Interviewer: How does a binder cover a nonpolar patch while satisfying both the acidic and the basic side chains around it? That is the problem at this site on sarcosine oxidase subunit gamma from Roseobacteraceae.

The target is: MRDDTALWDAPRDPAEPIDLGPARLTPVHLTRQTLVSGPNVLSQTDLPLVDWPGAAPSGPYAVTLRRDRLLLVNAPETPDGWNDATRQASSDVTDAYTVFDLTGDALPLLRRGAEITPDIPSRSTARLLFGLGVFLYRMEDAKTYRLHVPRAHAEALVTHFEKAASHLNSGSRAPGPVLGPLTMRS

The starting 67-residue minibinder is: GELTRRERRSRYFDQMFSEVQRAQLQGQGEELRDPDNLERFLRERLPDLSEDDFRVVLSVARAFLNF

This is the structural model for those sequences.
């Protein structure tokens, strides 16, 4: 019932934080997400570039996806379409991606879904996480990981995180036979 | 209005992701990385989009497939 209401009346914003034990996955509302493609997008932008592992600021920034593709976050509105002067295509994709911040003890969870190397820079934030395509980077606090996931895949991503957290939080408990009085332990 | 446009785009983004994922599961993922194949694929499955909305949906699909 909850998800049906979001489809009809409002942007599909995630409503509530998800408790993952020592970590927390929090939906983030961004004012705007703009996909920009073109041969010179990296040199043409005045926004701070955010690549991996990233240090995304509180103001507008540009997430690096490829040499020729950026995701602008909270940047001023740009008309959709091709711009001959800049040789860029811009698309308002605010409603295509769900955004989460992962806070707390994030790395063990992320590492269950991908090989995460925070000490190895990359020019792209795009990666597979639990087999889902995401854009993943850190905020300037160096503790918060922000991820953008296709909106249609957000529920699957949450489910993956919940399963990973359940495994990690109870990893010392072995699945076992039916417990009897002589085998009960804490 | 703008709310209606956002609702239409949201539905088409959801449908596009579902169709592309289904095609990937059917072994067509590499075929869809060709821009002409992808455009044809999406036009067949999302025939009611305006040209402007189609270009937005196509740009997102390309970004999704180029990981």
């Amino acid at each position: 019932m909850r998800d049906d209401t979001a489809l009809w009346d409002a942007p599909r914003d995630p409503a509530e934080p998800i408790d993952l034990g020592p970590a927390r996955l929090t939906p983030v509302h961004l004012t705007r997400q703009t996909l920009v493609s073109g041969p010179n997008v990296l040199s043409q932008t005045d926004l701070p570039l955010v690549d991996w592992p990233g240090a995304a600021p509180s103001g507008p920034y540009a997430v690096t996806l490829r040499r020729d593709r950026l995701l602008l976050v909270n940047a001023p509105e740009t008309p959709d379409g091709w711009n001959d002067a800049t040789r860029q295509a811009s698309s308002d994709v605010t409603d295509a991606y769900t955004v989460f911040d992962l806070t707390g003890d994030a790395l063990p969870l992320l590492r269950r879904g991908a090989e995460i190397t925070p000490d190895i820079p990359s020019r792209s934030t795009a990666r597979l996480l639990f087999g889902l395509g995401v854009f993943l980077y850190r905020m300037e606090d160096a503790k918060t990981y922000r991820l953008h996931v296709p909106r249609a895949h957000a529920e699957a991503l949450v489910t993956h995180f919940e399963k990973a957290a359940s495994h990690l939080n109870s990893g010392s408990r072995a699945p076992g036979p039916v417990l009897g009085p002589l085998t009960m332990r804490s | 209005g703008e709310l209606t446009r956002r609702e239409r785009r949201s539905r088409y983004f959801d449908q596009m992701f579902s169709e592309v994922q289904r095609a990937q599961l059917q072994g067509q993922g590499e075929e869809l990385r060709d821009p002409d194949n992808l455009e044809r694929f999406l036009r067949e499955r999302l025939p009611d989009l305006s040209e402007d909305d189609f270009r937005v949906v196509l740009s997102v699909a390309r970004a999704f497939l180029n990981f």

Designer: The binder approaches it mainly through helices 1 and 4 and its terminal loop. All structures and binding effects discussed here are computed, not measured.

Interviewer: In binder helix 1, the S10 backbone hydrogen-bonds to target R151. Is predicted binding weaker or stronger with S10→D?

Designer: Far weaker. The variant cannot be placed reliably, so the starting design stays. Repulsion from nearby target D95 is a possible reason.

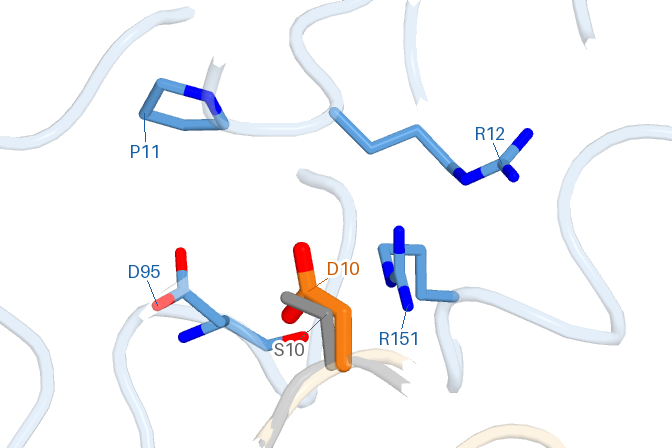
S10→D overlaid on the earlier pose, with the old side chain gray, the new one orange, and target P11, R12, D95 and R151 blue. Throughout, dashed lines are the polar contacts of just the one model drawn; only those that persist from model to model count as bonds in the text.

Interviewer: At the same serine, what word describes the predicted effect of S10→R?

Designer: Improvement, and a large one. This becomes the best design so far. The pose shifts, and R10 lies against target D95 and R151. Its reach and its attraction to the aspartate may outweigh having another arginine close by.

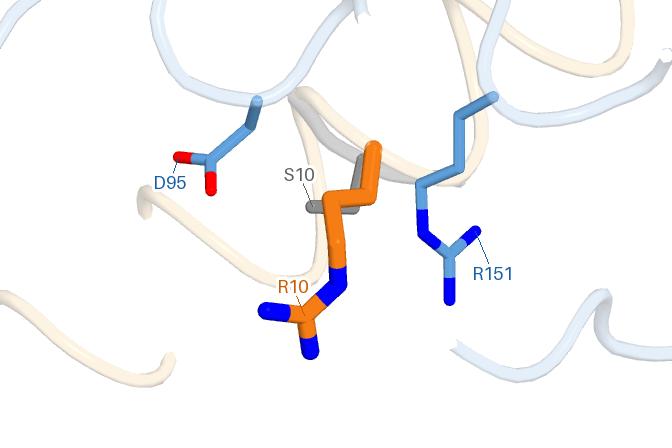
S10→R beside target D95 and R151.

Interviewer: Binder Q21 hydrogen-bonds to target H153, and S59, in helix 4, to target S91. Would Q21→Y + S59→T give me a better binder?

Designer: No, a worse one is predicted. Y21 rests against target L132 and H153, while T59 only grazes target L35 and S91. Losing both hydrogen bonds may be the cost, but neither substitution is isolated.

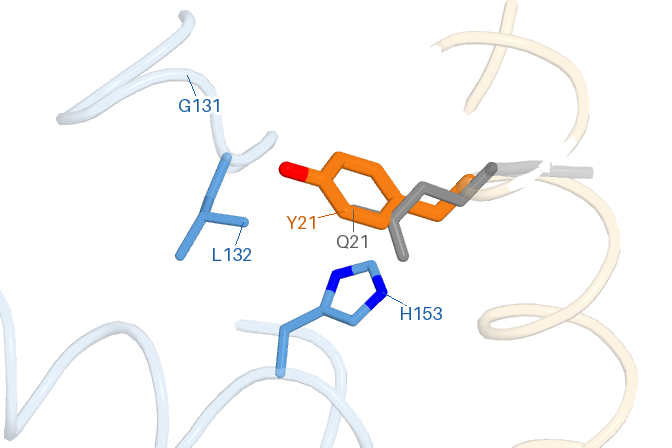
Q21→Y with target G131, L132 and H153.

Interviewer: Binder R10 meets target D95 and R151, and F64, in helix 4, meets target P150 and H153. What do you predict for engagement with R10→E + F64→M?

Designer: Probably much weaker engagement. In a shifted pose, E10 forms a salt bridge with target R151 but sits near target D95, and M64 hardly reaches target H153. Acid repulsion would fit the S10→D result, though lost aromatic packing could also matter.

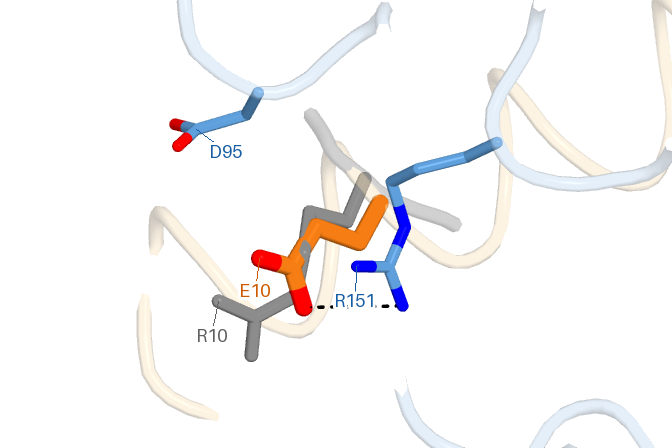
R10→E with target D95 and R151.

Interviewer: Binder F13, in helix 1, covers target D95 and A96, while R62, in helix 4, sits near positively charged target R69. Would F13→V + R62→D hold more firmly?

Designer: No, less firmly in the model. D62 gains a salt bridge to target R69, but V13 keeps only target A96, and helix 4 loses some packing as the binder shifts. The new charge pair apparently cannot make up the difference.

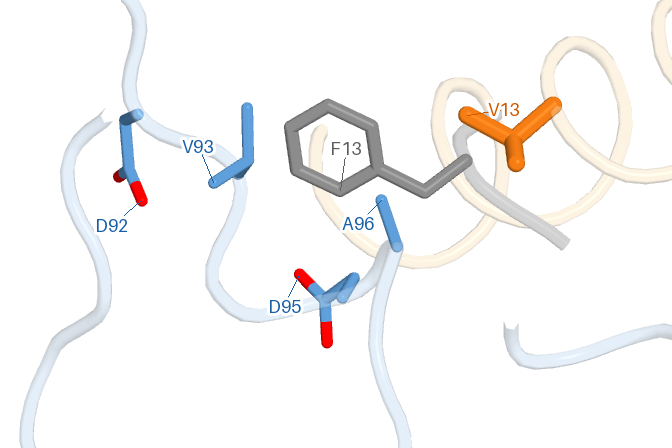
F13→V with target D92, V93, D95 and A96.

Interviewer: Binder D14 touches target P11 and pairs with target R151. In the binder's terminal loop, the F67 backbone hydrogen-bonds to target R69. Weaker or stronger with D14→S + F67→A?

Designer: Much weaker, by prediction, with no dependable pose. A salt bridge partner and a large ring disappear together, so either loss could be responsible.

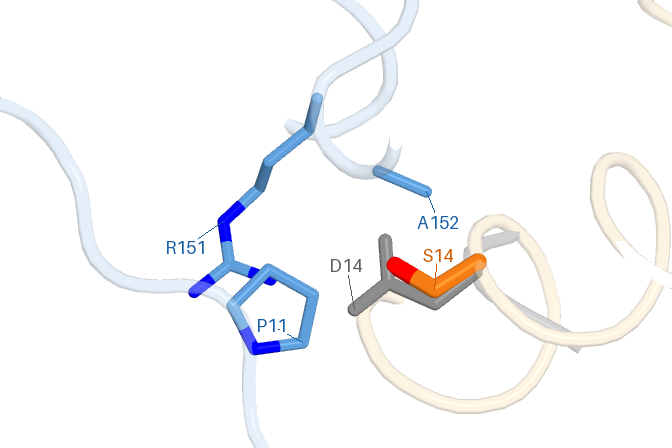
D14→S overlaid on the earlier pose, with target P11, R151 and A152.

Interviewer: Binder A23, in helix 1, makes no lasting target contact. What is the expected binding consequence of A23→G?

Designer: None, or nearly so. Glycine makes no lasting contact either, which probably explains it. The best design so far still carries only S10→R.

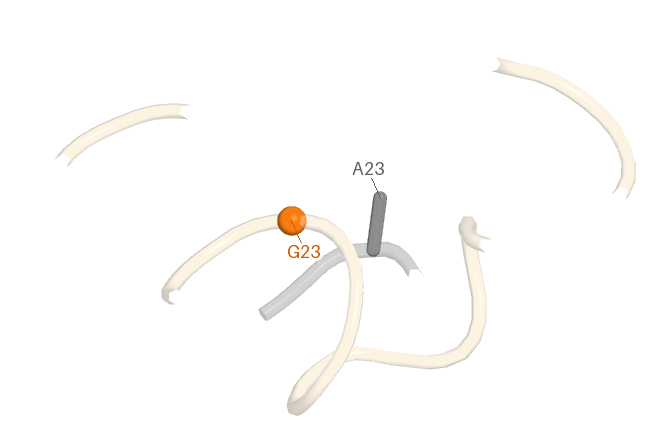
A23→G, with no target residue near enough to draw.

Interviewer: In helix 1, binder R6 forms a salt bridge with target D95. Binder R9 forms one with target D80 and hydrogen-bonds to the target's D92 backbone. Would ordering R6→Y + R9→K get me a better binder?

Designer: No, the prediction is far worse, and no reliable arrangement emerges. Tyrosine removes a charge, and lysine lacks arginine's broad set of hydrogen-bond donors. Either might loosen the hold on this acidic patch.

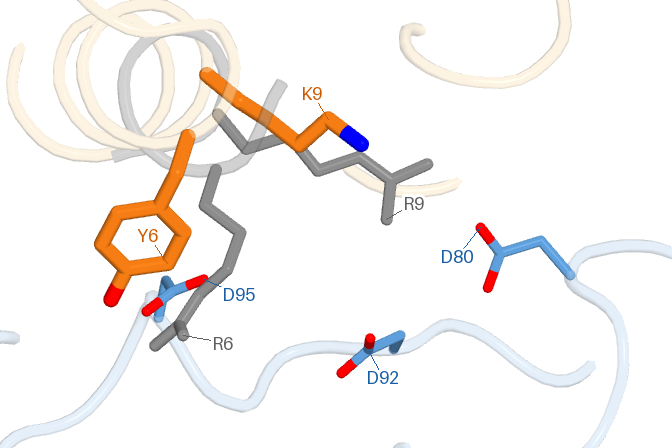
R6→Y + R9→K overlaid on the earlier pose, with target D80, D92 and D95.

Interviewer: Back to binder Q21 and its hydrogen bond with target H153. What is your prediction for Q21→E?

Designer: Probably no change in engagement. Glutamate is similar in size and keeps that bond, so the added charge seems to matter little. Q21 stays.

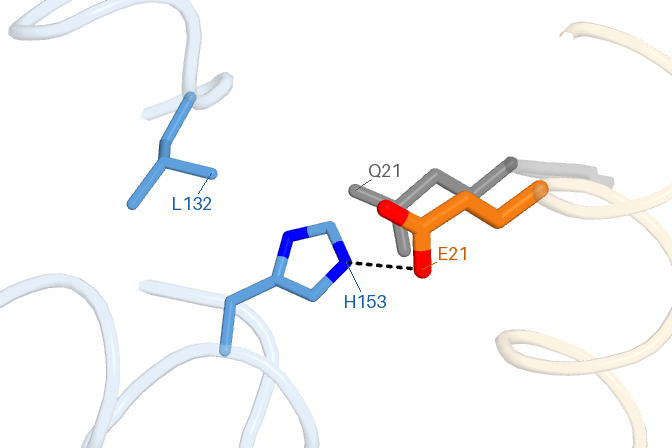
Q21→E beside target L132 and H153.

Interviewer: In helix 4, binder R55 just brushes target S91, and F64 rests on target P150 and H153. Would R55→W + F64→Y grip more firmly?

Designer: No, about as firmly as before in the model, so neither is kept. W55 finds no steady partner, while Y64 meets the same residues as phenylalanine, suggesting that either ring serves there.

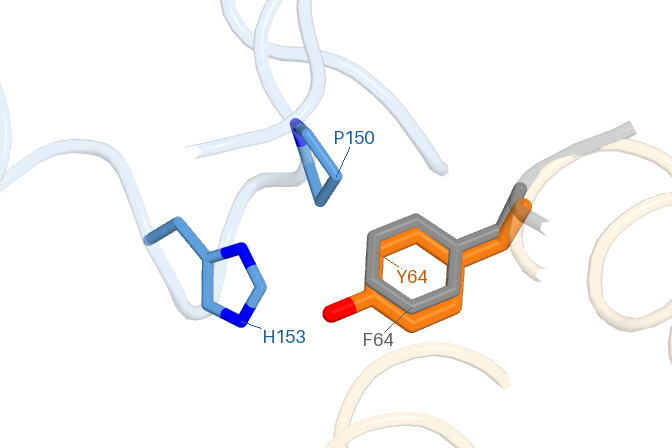
F64→Y with target P150 and H153.

Interviewer: Binder E7, in helix 1, has no steady target contact, and R55 still brushes target S91. Weaker or stronger with E7→Q + R55→F?

Designer: Stronger, as predicted here, and both join the best design so far. The pose shifts and F55 settles against target G81 and A89, small residues that plausibly leave room for a flat ring. Q7 has no steady partner, but removing its charge could contribute, so the credit stays with the pair.

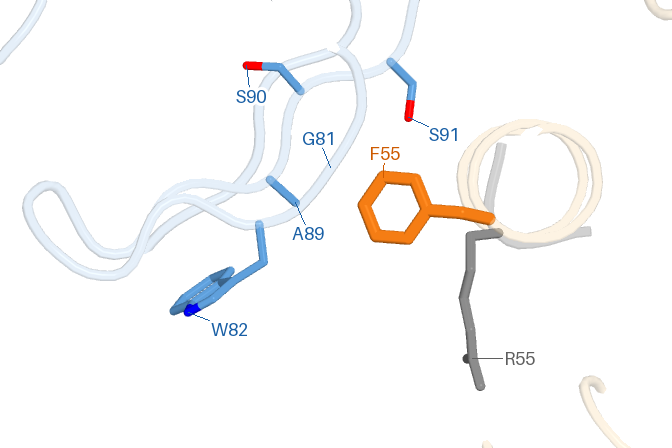
R55→F with target G81, W82, A89, S90 and S91.

Interviewer: Binder F13 now covers target V93, D95 and A96, and F55 covers target G81 and A89. What word sums up the predicted effect of F13→R + F55→S?

Designer: Decline. The binder takes a different pose, with R13 reaching target D80 and the target's D92 backbone, and S55 making no stable contact. Those polar bonds seem a poor exchange for the packing of two rings.

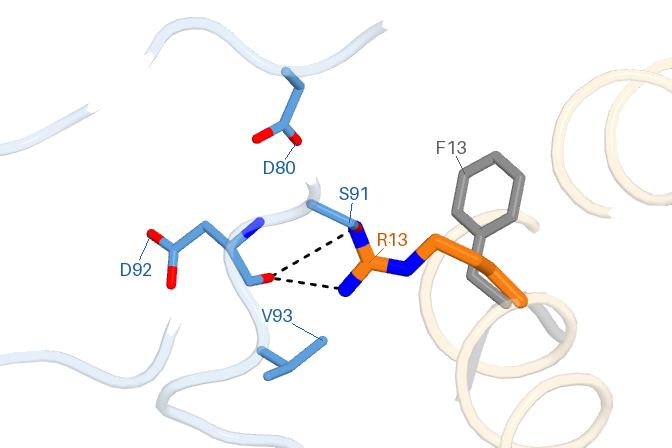
F13→R with target D80, S91, D92 and V93, the old binder overlaid on the new pose.

Interviewer: Binder D14 still forms its salt bridge with target R151. Would D14→I give me a better binder?

Designer: No, a far worse one is expected, and the model finds no trustworthy pose. This substitution stands alone, so it points to the charge pair as important, although isoleucine's branched bulk might also interfere.

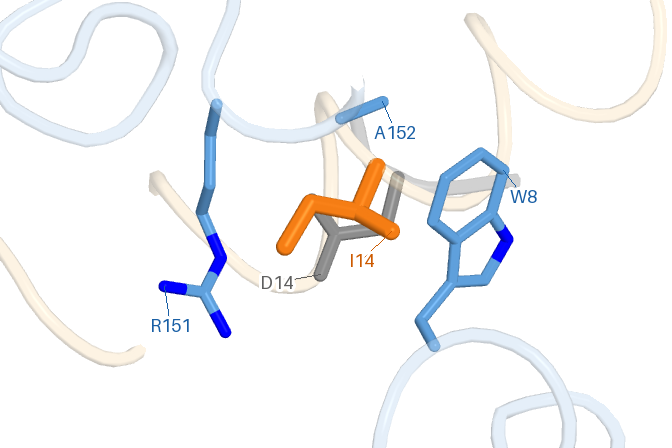
D14→I overlaid on the earlier pose, with target W8, R151 and A152.

Interviewer: Binder F17, in helix 1, lies against target P150 and A152. How do you expect F17→Y to affect engagement?

Designer: Probably stronger engagement, making this the best design so far. Y17 packs along target P150, R151 and A152 and hydrogen-bonds to the target's A96 backbone. The hydroxyl likely adds a polar anchor without sacrificing the ring's fit.

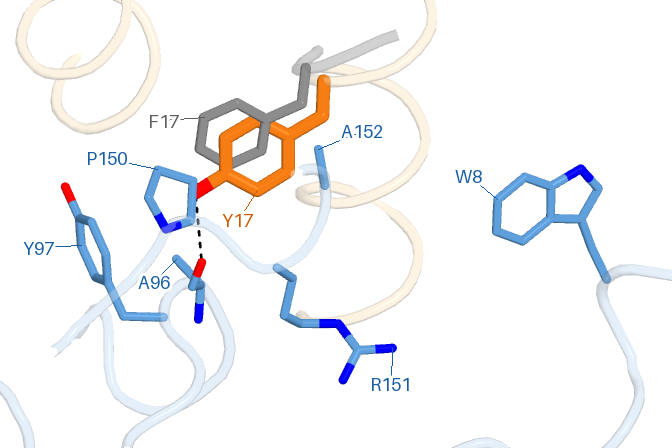
F17→Y with target W8, A96, Y97, P150, R151 and A152.

Interviewer: Binder Q21 retains its hydrogen bond to target H153. Would Q21→R hold the target more firmly?

Designer: No, the computed hold is about the same, so Q21 stays. R21 leans on target H153 and hydrogen-bonds to the target's A152 backbone instead, apparently an even trade.

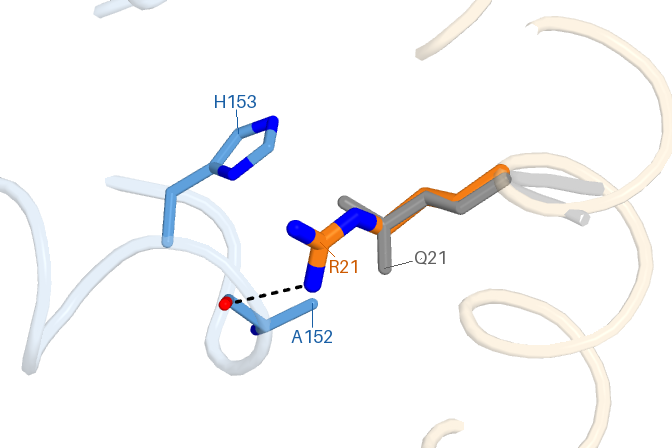
Q21→R beside target A152 and H153.

Interviewer: Which design is best overall?

Designer: The one carrying E7→Q + S10→R + F17→Y + R55→F. It is predicted to bind far better than the start, with a confidently modelled interface.

Its sequence is: GELTRRQRRRRYFDQMYSEVQRAQLQGQGEELRDPDNLERFLRERLPDLSEDDFFVVLSVARAFLNF

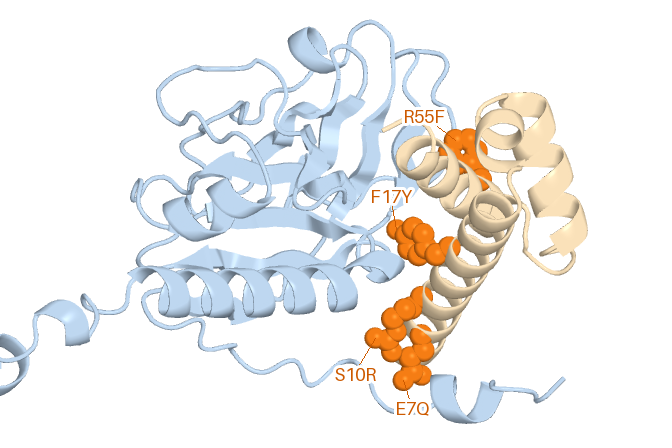
The final complex, with the target pale blue, the binder pale orange and the substituted side chains as orange spheres.

Interviewer: What does this target want from a binder?

Designer: The predictions favor matched charges along binder helix 1: arginines at 6, 9 and 10 facing target D80 and D95, and aspartate at 14 facing target R151.

They also favor rings on the nonpolar surfaces. Binder F13 covers target V93 and A96, Y17 packs by target P150 while bonding to the backbone, and F55 covers target G81 and A89, where tryptophan finds no hold. Phenylalanine or tyrosine appears to suit binder position 64, and binder F67 lies against a target patch around A126 and F135. Binder position 21 accepts glutamine, glutamate or arginine, each keeping a hydrogen bond.

They argue against an acid at binder position 10 and against losing the one at 14. Replacing the binder's R6 and R9 together, or trading its interface rings for small or charged side chains, also looks costly, though that evidence comes only from paired substitutions.